The target was the bacterial holo-[acyl-carrier-protein] synthase.

Target sequence: MILGTGIDIIEINRIRDSYEKLGRNFVEKILLESEIAYCLDHRDPAPQLAARFAAKEAISKAFGSGISDELGWHDIEITKRESGQPEVVLHGKGLELLRKRGASHIHLTLTHAREYAAAMAIVESE

Starting minibinder sequence: EVYVFFDEDEDADDAELFARMAEAFRALLRRLLRNPGDSEALEEFLREARRFFERLLRALEEQ

This is the structural model for those sequences.
Amino acid sequence: MILGTGIDIIEINRIRDSYEKLGRNFVEKILLESEIAYCLDHRDPAPQLAARFAAKEAISKAFGSGISDELGWHDIEITKRESGQPEVVLHGKGLELLRKRGASHIHLTLTHAREYAAAMAIVESE
Amino acid sequence: EVYVFFDEDEDADDAELFARMAEAFRALLRRLLRNPGDSEALEEFLREARRFFERLLRALEEQ
Repeated sequence: MILGTGIDIIEINRIRDSYEKLGRNFVEKILLESEIAYCLDHRDPAPQLAARFAAKEAISKAFGSGISDELGWHDIEITKRESGQPEVVLHGKGLELLRKRGASHIHLTLTHAREYAAAMAIVESE
Repeated sequence: EVYVFFDEDEDADDAELFARMAEAFRALLRRLLRNPGDSEALEEFLREARRFFERLLRALEEQ
């Protein structure tokens, strides 16, 4: 059963400008260390940073909470399977929300282009 | 299982972004339609998708 869905799009330059202005402190507010390591391993990290921003927004919409006291930025981790498929891991309050909703699976699509990053998320129960 | 994903390290232009998101939308829509009792979820999804694609189409027109 699909419990919720979310879609988000963001301008990559908005993220690039924030990163240039605020430095690592900006990305640390949104991303976990594993995600920062992945993104900053790119010559231009802004597309990957923006994609994860959009992904976390989309996931939060799919839970119906938005980014909030129930589900914060650091409660969501974007990882990759061996295949390259993105995978969503919830931590802390995110695990509590997952259980509260009776959710078992989160599906994520994310991508980026020259100017935009976009994501689409589905939250499902068994 | 018909959920799609894309190699995020592969460059794309905005037209390719549109195509990728349209493919993801179609896959998700198919899953929603298999569960006809989820009319509220379907309506929300269609509303969000409309806003998303309208915004992306405007961006392509400005290029």

Every structure and every effect on binding described here was computed, not measured.

## Variant 1

The starting design served as the first template, the best design so far. F5I/D13I changed two binder loop residues: Phe5, which lay against target Gly84, Gln85 and Pro86, and Asp13, which grazed target Ala113 and Arg114.

The pair was predicted to weaken binding severely and was dropped. No reliable binding geometry emerged, so neither change could be singled out.

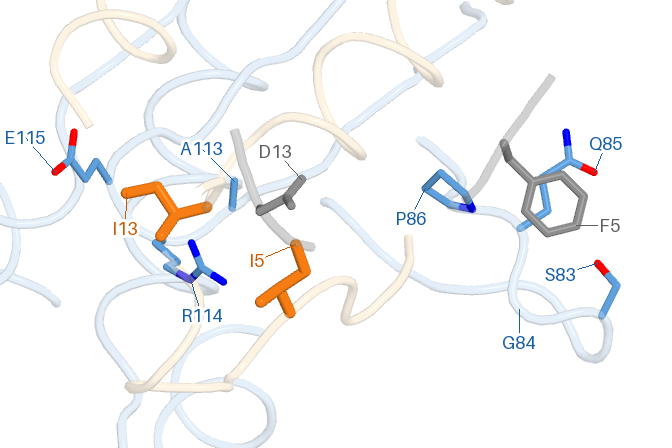
F5I/D13I laid onto the template's pose near target Gln85 and Arg114, with old side chains gray, new ones orange and target residues blue. Dashes in these pictures mark polar contacts in a single prediction; some don't hold up in repeat predictions, and the text doesn't count them.

## Variant 2

Next came A12V/L28M. In the binder's loop, Ala12 made a backbone hydrogen bond with target Arg114; in its first helix, Leu28 touched target Thr5, Met120 and Ile122.

These changes were predicted to improve binding, and both entered the template. Val12 rested on target Ala113, while Met28 reached across target Met120, Ala121 and Ile122. A flexible methionine may fit that greasy strand well, though valine could equally have supplied the gain.

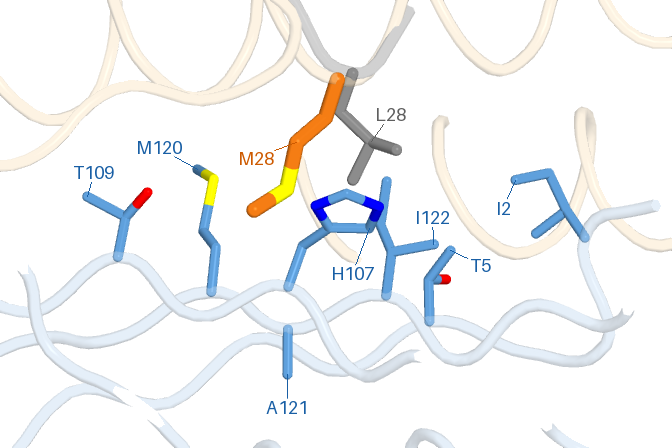
L28M beside target Met120, Ala121 and Ile122.

## Variant 3

V12R/E48R introduced two arginines. Binder Val12 had touched target Ala113, and Glu48, in the second helix, had lain against target Ile7 and formed a salt bridge with target Lys61.

Binding was predicted to weaken sharply, so the template stayed. Arg12 kept the contact with target Ala113, but Arg48 put a positive charge beside target Lys61. Trading attraction for repulsion probably contributed, and the binder's Val4 and Phe5 also lost contacts.

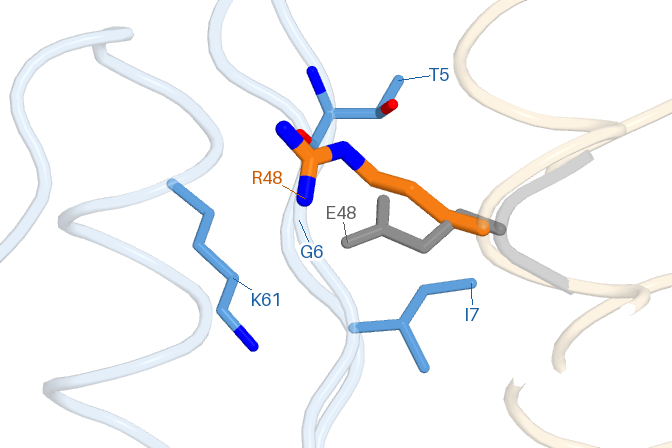
E48R with target Ile7 and Lys61.

## Variant 4

In E8L/F53Y, the loop gave up Glu8, which formed salt bridges with target Arg52 and Lys80, and the second helix gave up Phe53, which touched target Met120.

This combination was predicted to impair binding and was set aside. Leu8 settled against target Lys80 and Leu110 but could not pair with a charge, and Tyr53 found no lasting contact. Either loss might explain the result.

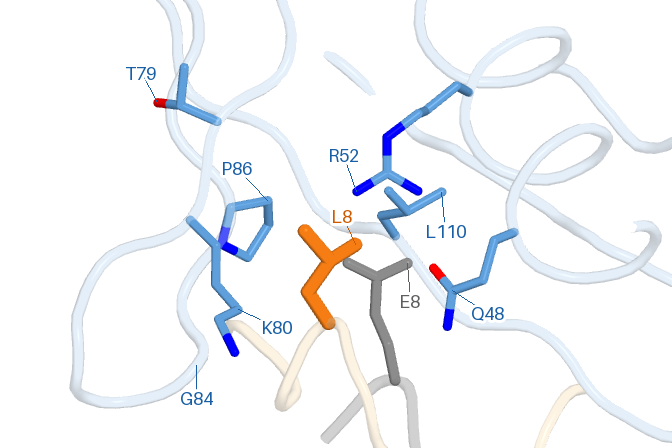
E8L among target Arg52, Lys80 and Leu110.

## Variant 5

F6H/E48K replaced the binder's loop residue Phe6, which covered target Thr109 and Thr111, along with Glu48, the partner of target Lys61.

The variant was predicted to weaken binding and was not kept. His6 made no stable contact, and Lys48 hydrogen-bonded to the backbone of target Thr5 in place of the salt bridge. Binder Arg20 also let go of target Thr111. Poorer coverage of the threonines and the charge reversal were both plausible causes.

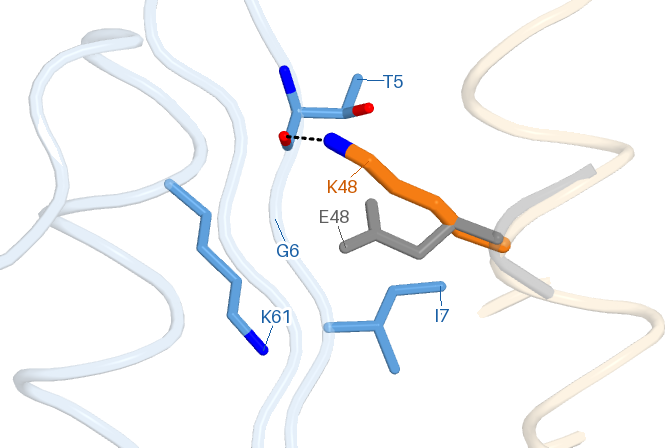
E48K near target Thr5, Ile7 and Lys61.

## Variant 6

D14L was a single change near the start of the first helix. Binder Asp14 hydrogen-bonded to the backbone of target Arg114 and Glu115, close to the latter's negative charge.

Leucine was predicted to strengthen binding, and it joined the template. It leaned on target Tyr116, and binder Arg55 gained a salt bridge with target Glu11. Removing a repulsion while covering an aromatic ring apparently outweighed the lost hydrogen bonds.

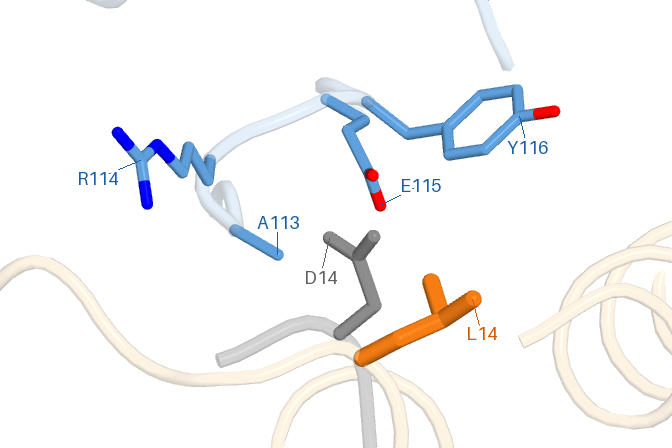
D14L beside target Arg114, Glu115 and Tyr116.

## Variant 7

A49P/F52L altered the second helix, where binder Ala49 brushed target Ile7, and Phe52 sat on target Ile7, Ile9 and Ala118.

Together they were predicted to impair binding badly and were discarded. The binder had no dependable placement. Proline disrupts a helix's backbone hydrogen bonds, and leucine covers less surface than phenylalanine, so either could have been responsible.

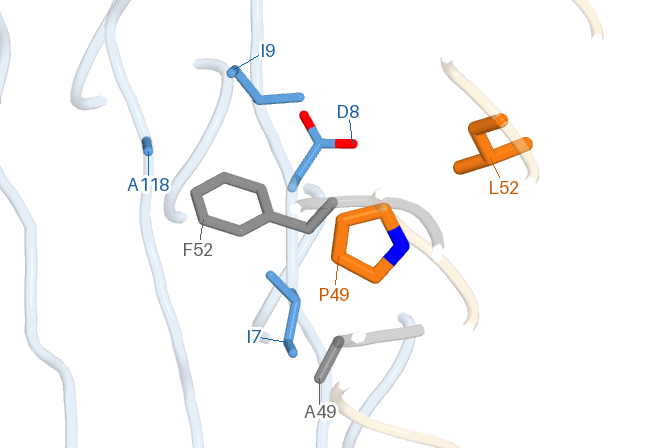
A49P/F52L laid onto the template's pose by target Ile7, Ile9 and Ala118.

## Variant 8

E1A/F6P changed the binder's terminal Glu1, which had no persistent target contact, and Phe6, which rested on target Thr109 and Thr111.

The changes were predicted to weaken binding greatly, leaving the template in place. Ala1 only skimmed target His107, and Pro6 only skimmed target Gly84. Binder Val4 lost its backbone hydrogen bond to target Thr109, suggesting that proline both removed the ring's packing and distorted this stretch.

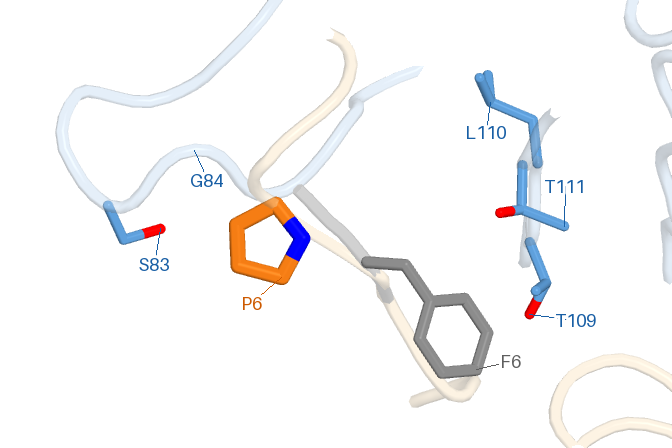
F6P near target Gly84, Thr109 and Thr111.

## Variant 9

L17F/R20L modified the first helix. Binder Leu17 touched target Thr111, His112, Ala113 and Tyr116, while Arg20 lay along target Thr111 and hydrogen-bonded to it.

The pair was predicted to impair binding and went no further. Phe17 kept those contacts and added target Ala118, but Leu20 scarcely reached the threonine. The lost hydrogen bond may have cost more than the larger ring offered.

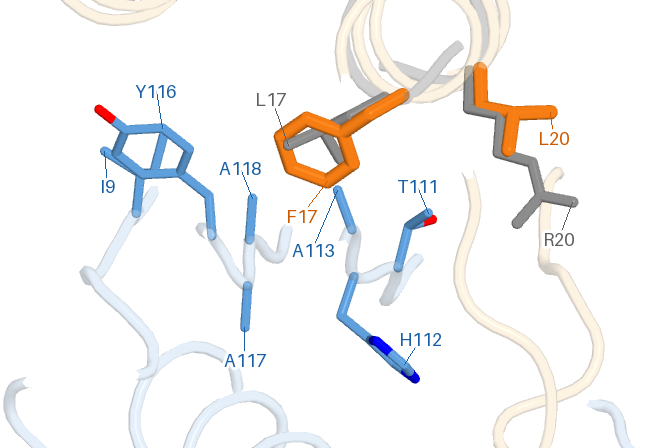
L17F/R20L around target Thr111, Tyr116 and Ala118.

## Variant 10

E8A/L14A shortened two binder side chains: Glu8, paired with target Arg52 and Lys80, and Leu14, resting on target Tyr116.

Binding was predicted to weaken substantially, and neither alanine was retained. Ala8 touched target Leu110 without the salt bridges, and Ala14 merely grazed target Ala113. Binder Leu17 also slipped off target Tyr116, so charge pairing and hydrophobic contact probably suffered together.

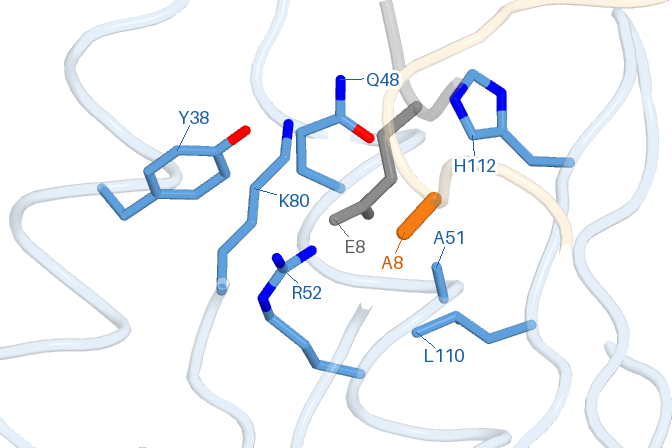
E8A with target Arg52, Lys80 and Leu110.

## Variant 11

F5Y/M21E added a hydroxyl to binder Phe5, beside target Gly84 through Pro86, and replaced Met21, which extended from the first helix onto target Thr111, Ala118, Ala119 and Met120.

This variant was predicted to impair binding heavily and was abandoned. No trustworthy complex emerged. Burying a carboxylate on that largely nonpolar patch would be costly, although tyrosine's share remained unknown.

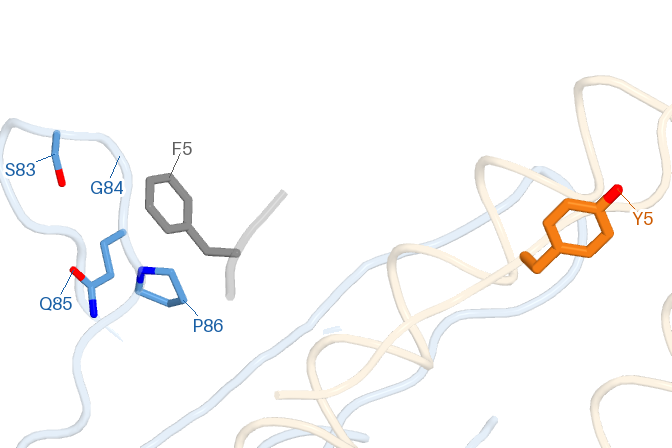
F5Y laid onto the template's pose beside target Gly84, Gln85 and Pro86.

## Variant 12

R31Y stood alone. Binder Arg31, late in the first helix, formed a salt bridge with target Glu124.

Tyrosine was predicted to weaken binding markedly, so arginine stayed. Tyr31 touched target Ile2 and hydrogen-bonded to target Glu124, while binder Met28 lost target Ala121. A neutral hydrogen bond seemed a poor substitute for the charge pair.

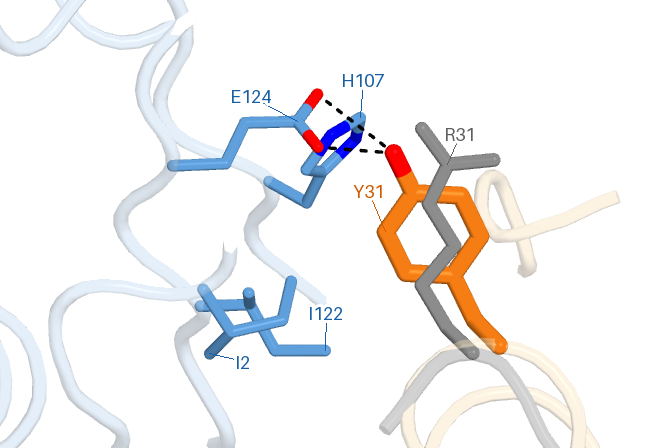
R31Y near target Ile2 and Glu124.

## Variant 13

D13S/F45L changed binder Asp13, at the fringe of target Ala113, and Phe45, which contacted target Thr5 and Ile7 from the second helix.

Binding was predicted to remain about the same, and the template was unchanged. Ser13 stayed peripheral, and Leu45 kept only target Ile7. Binder Glu8 and Asp9 gained hydrogen bonds to target Tyr38, perhaps offsetting the reduced packing.

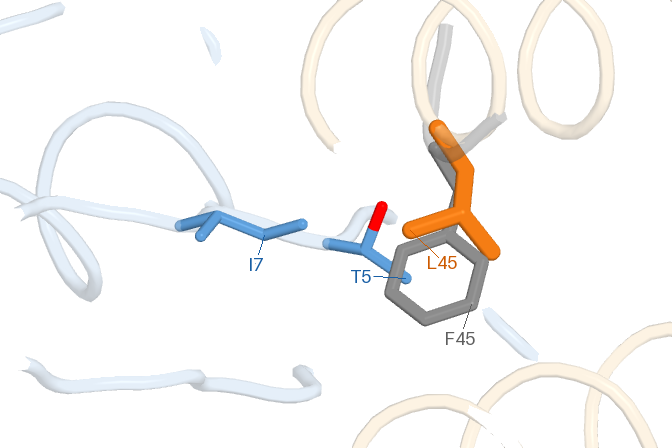
F45L beside target Thr5 and Ile7.

## Variant 14

F5H/E10L returned to the loop, where binder Phe5 lay against target Gly84 through Pro86 and Glu10 lightly touched target His112.

These changes were predicted to impair binding severely and were left behind. The binder found no convincing position, and the old contacts did not reveal why.

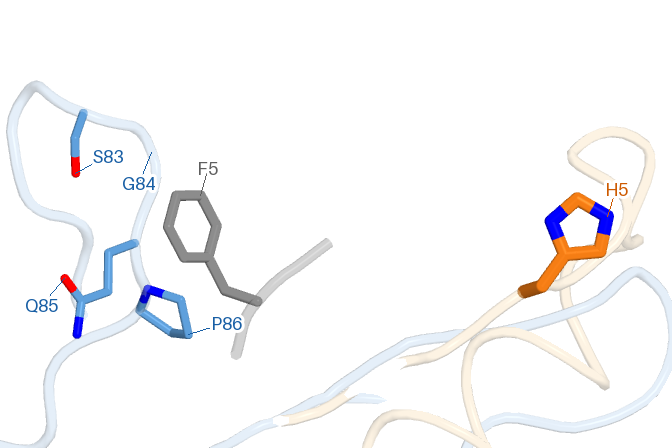
F5H laid onto the template's pose near target Gly84, Gln85 and Pro86.

## Variant 15

R20E reversed the charge of binder Arg20, the helix residue hydrogen-bonded to target Thr111.

On its own, this change was predicted to weaken binding drastically, and it was rejected. There was no reliable complex to inspect. Glutamate may have lacked arginine's reach and ability to donate hydrogen bonds, and it added negative charge near the binder's already acidic loop.

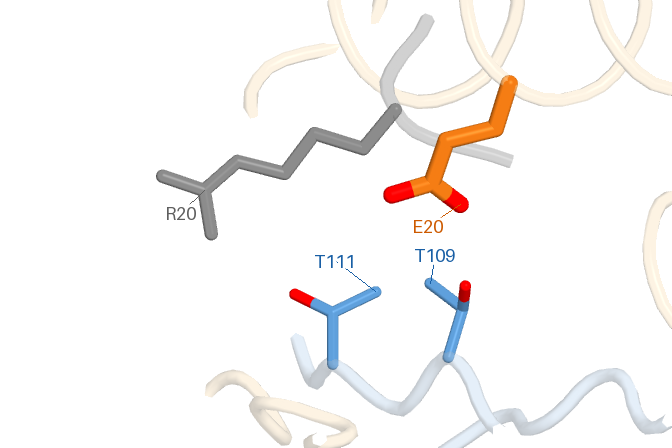
R20E laid onto the template's pose by target Thr109 and Thr111.

## Variant 16

E8Q/Q63K neutralized binder Glu8, partner of target Arg52 and Lys80, and put a charge on the terminal Gln63, which brushed target Glu115.

The combination was predicted to impair binding strongly and was not adopted. Gln8 hydrogen-bonded through backbone to target Gln48 and His112 but lost the salt bridges. Lys63 paired with target Glu115 while approaching the like charge of target Arg114. Since glutamine nearly matches glutamate in shape, charge looked important at position 8, though lysine's role was not separated.

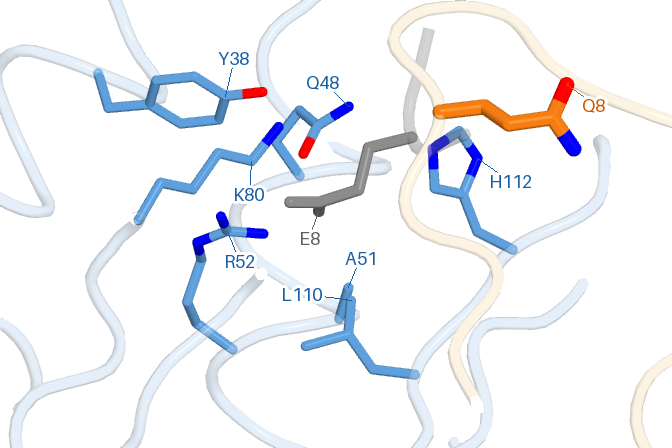
E8Q among target Gln48, Arg52, Lys80 and His112.

## Variant 17

F25H/A59V involved both binder helices: Phe25 in the first touched target Met120, and Ala59 in the second touched target Tyr116.

Binding was predicted to weaken dramatically, so the template stood. No credible arrangement was found. Histidine may have been too polar beside methionine, or branched valine may have suited its helix poorly.

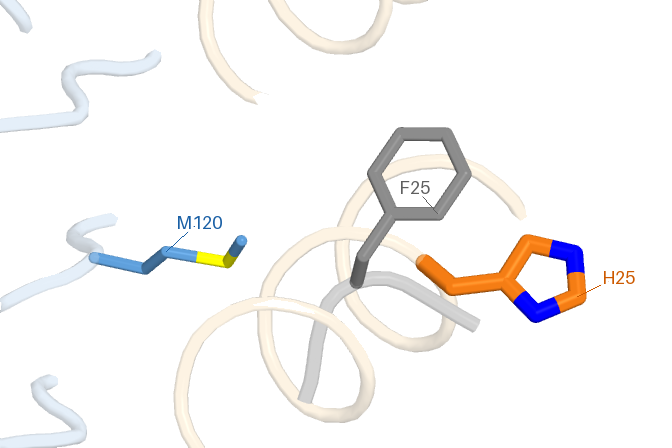
F25H laid onto the template's pose next to target Met120.

## Variant 18

R20M/L32D replaced two residues in the first helix: binder Arg20, bonded to target Thr111, and Leu32, lying on target Ile2 and Thr5.

The pair was predicted to impair binding greatly and was dropped. Its placement was too uncertain to interpret. Methionine could not supply arginine's hydrogen bond, and aspartate would bring charge to a greasy contact; either might have mattered.

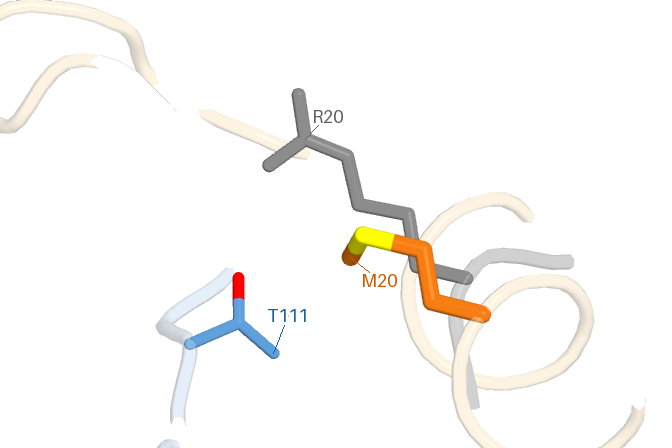
R20M laid onto the template's pose beside target Thr111.

## Variant 19

F5E/D11E placed two glutamates in the binder's loop. Phe5 had lain against target Gly84 through Pro86, and Asp11 had just reached target His112.

This variant was predicted to strengthen binding and became the template. Binder Glu5 formed a salt bridge with target Arg81 and still touched target Gln85, while binder Glu11 extended along target His112, Ala113 and Arg114. Binder Val4 gained a backbone hydrogen bond to target His107, although Glu8 lost target Lys80. Position 5 evidently did not require a ring, and the new charge pair may have helped, but the two changes were never separated.

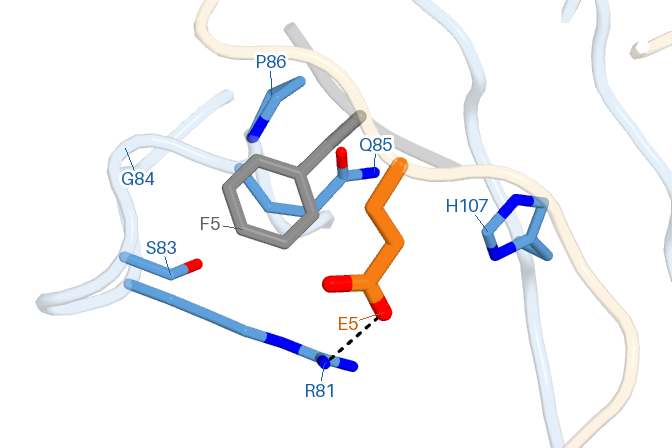
F5E with target Arg81 and Gln85.

## The design and its target

The best design carried F5E/D11E/A12V/D14L/L28M and was predicted to improve binding greatly over the start, with a confidently modelled interface.

Final sequence: EVYVEFDEDEEVDLAELFARMAEAFRAMLRRLLRNPGDSEALEEFLREARRFFERLLRALEEQ

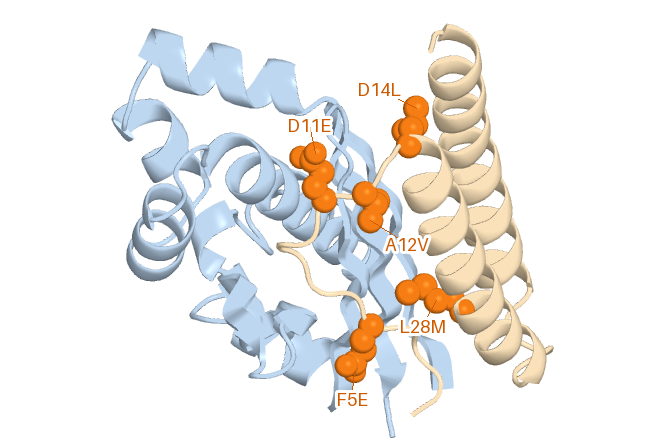
The final complex, with the target pale blue, the binder pale orange and side chains that differ from the start as orange spheres.

The predictions favored hydrophobic side chains across the target's strands. Binder Leu17, Met21, Phe25 and Met28 covered the surface from target Thr111 to Ile122, while Phe6 rested on target Thr109, Leu32 on target Ile2, and Phe45 and Phe52 on target Ile7. Leucine rather than aspartate at binder position 14, against target Tyr116, was the only gain traced to one change.

Around that surface, they favored complementary charges: binder Glu5 with target Arg81, Glu8 with target Arg52, Asp9 with target Lys80, Glu48 with target Lys61, and Arg31 with target Glu124. They also favored arginine at binder position 20, hydrogen-bonded to target Thr111. Lone replacements of binder Arg20 and Arg31 were each predicted to weaken binding sharply.

On the less direct evidence of paired changes, the predictions argued against a neutral residue at binder position 8, a positive one at 48, polar or charged residues at 21, 25 and 32, and proline at 6 or 49.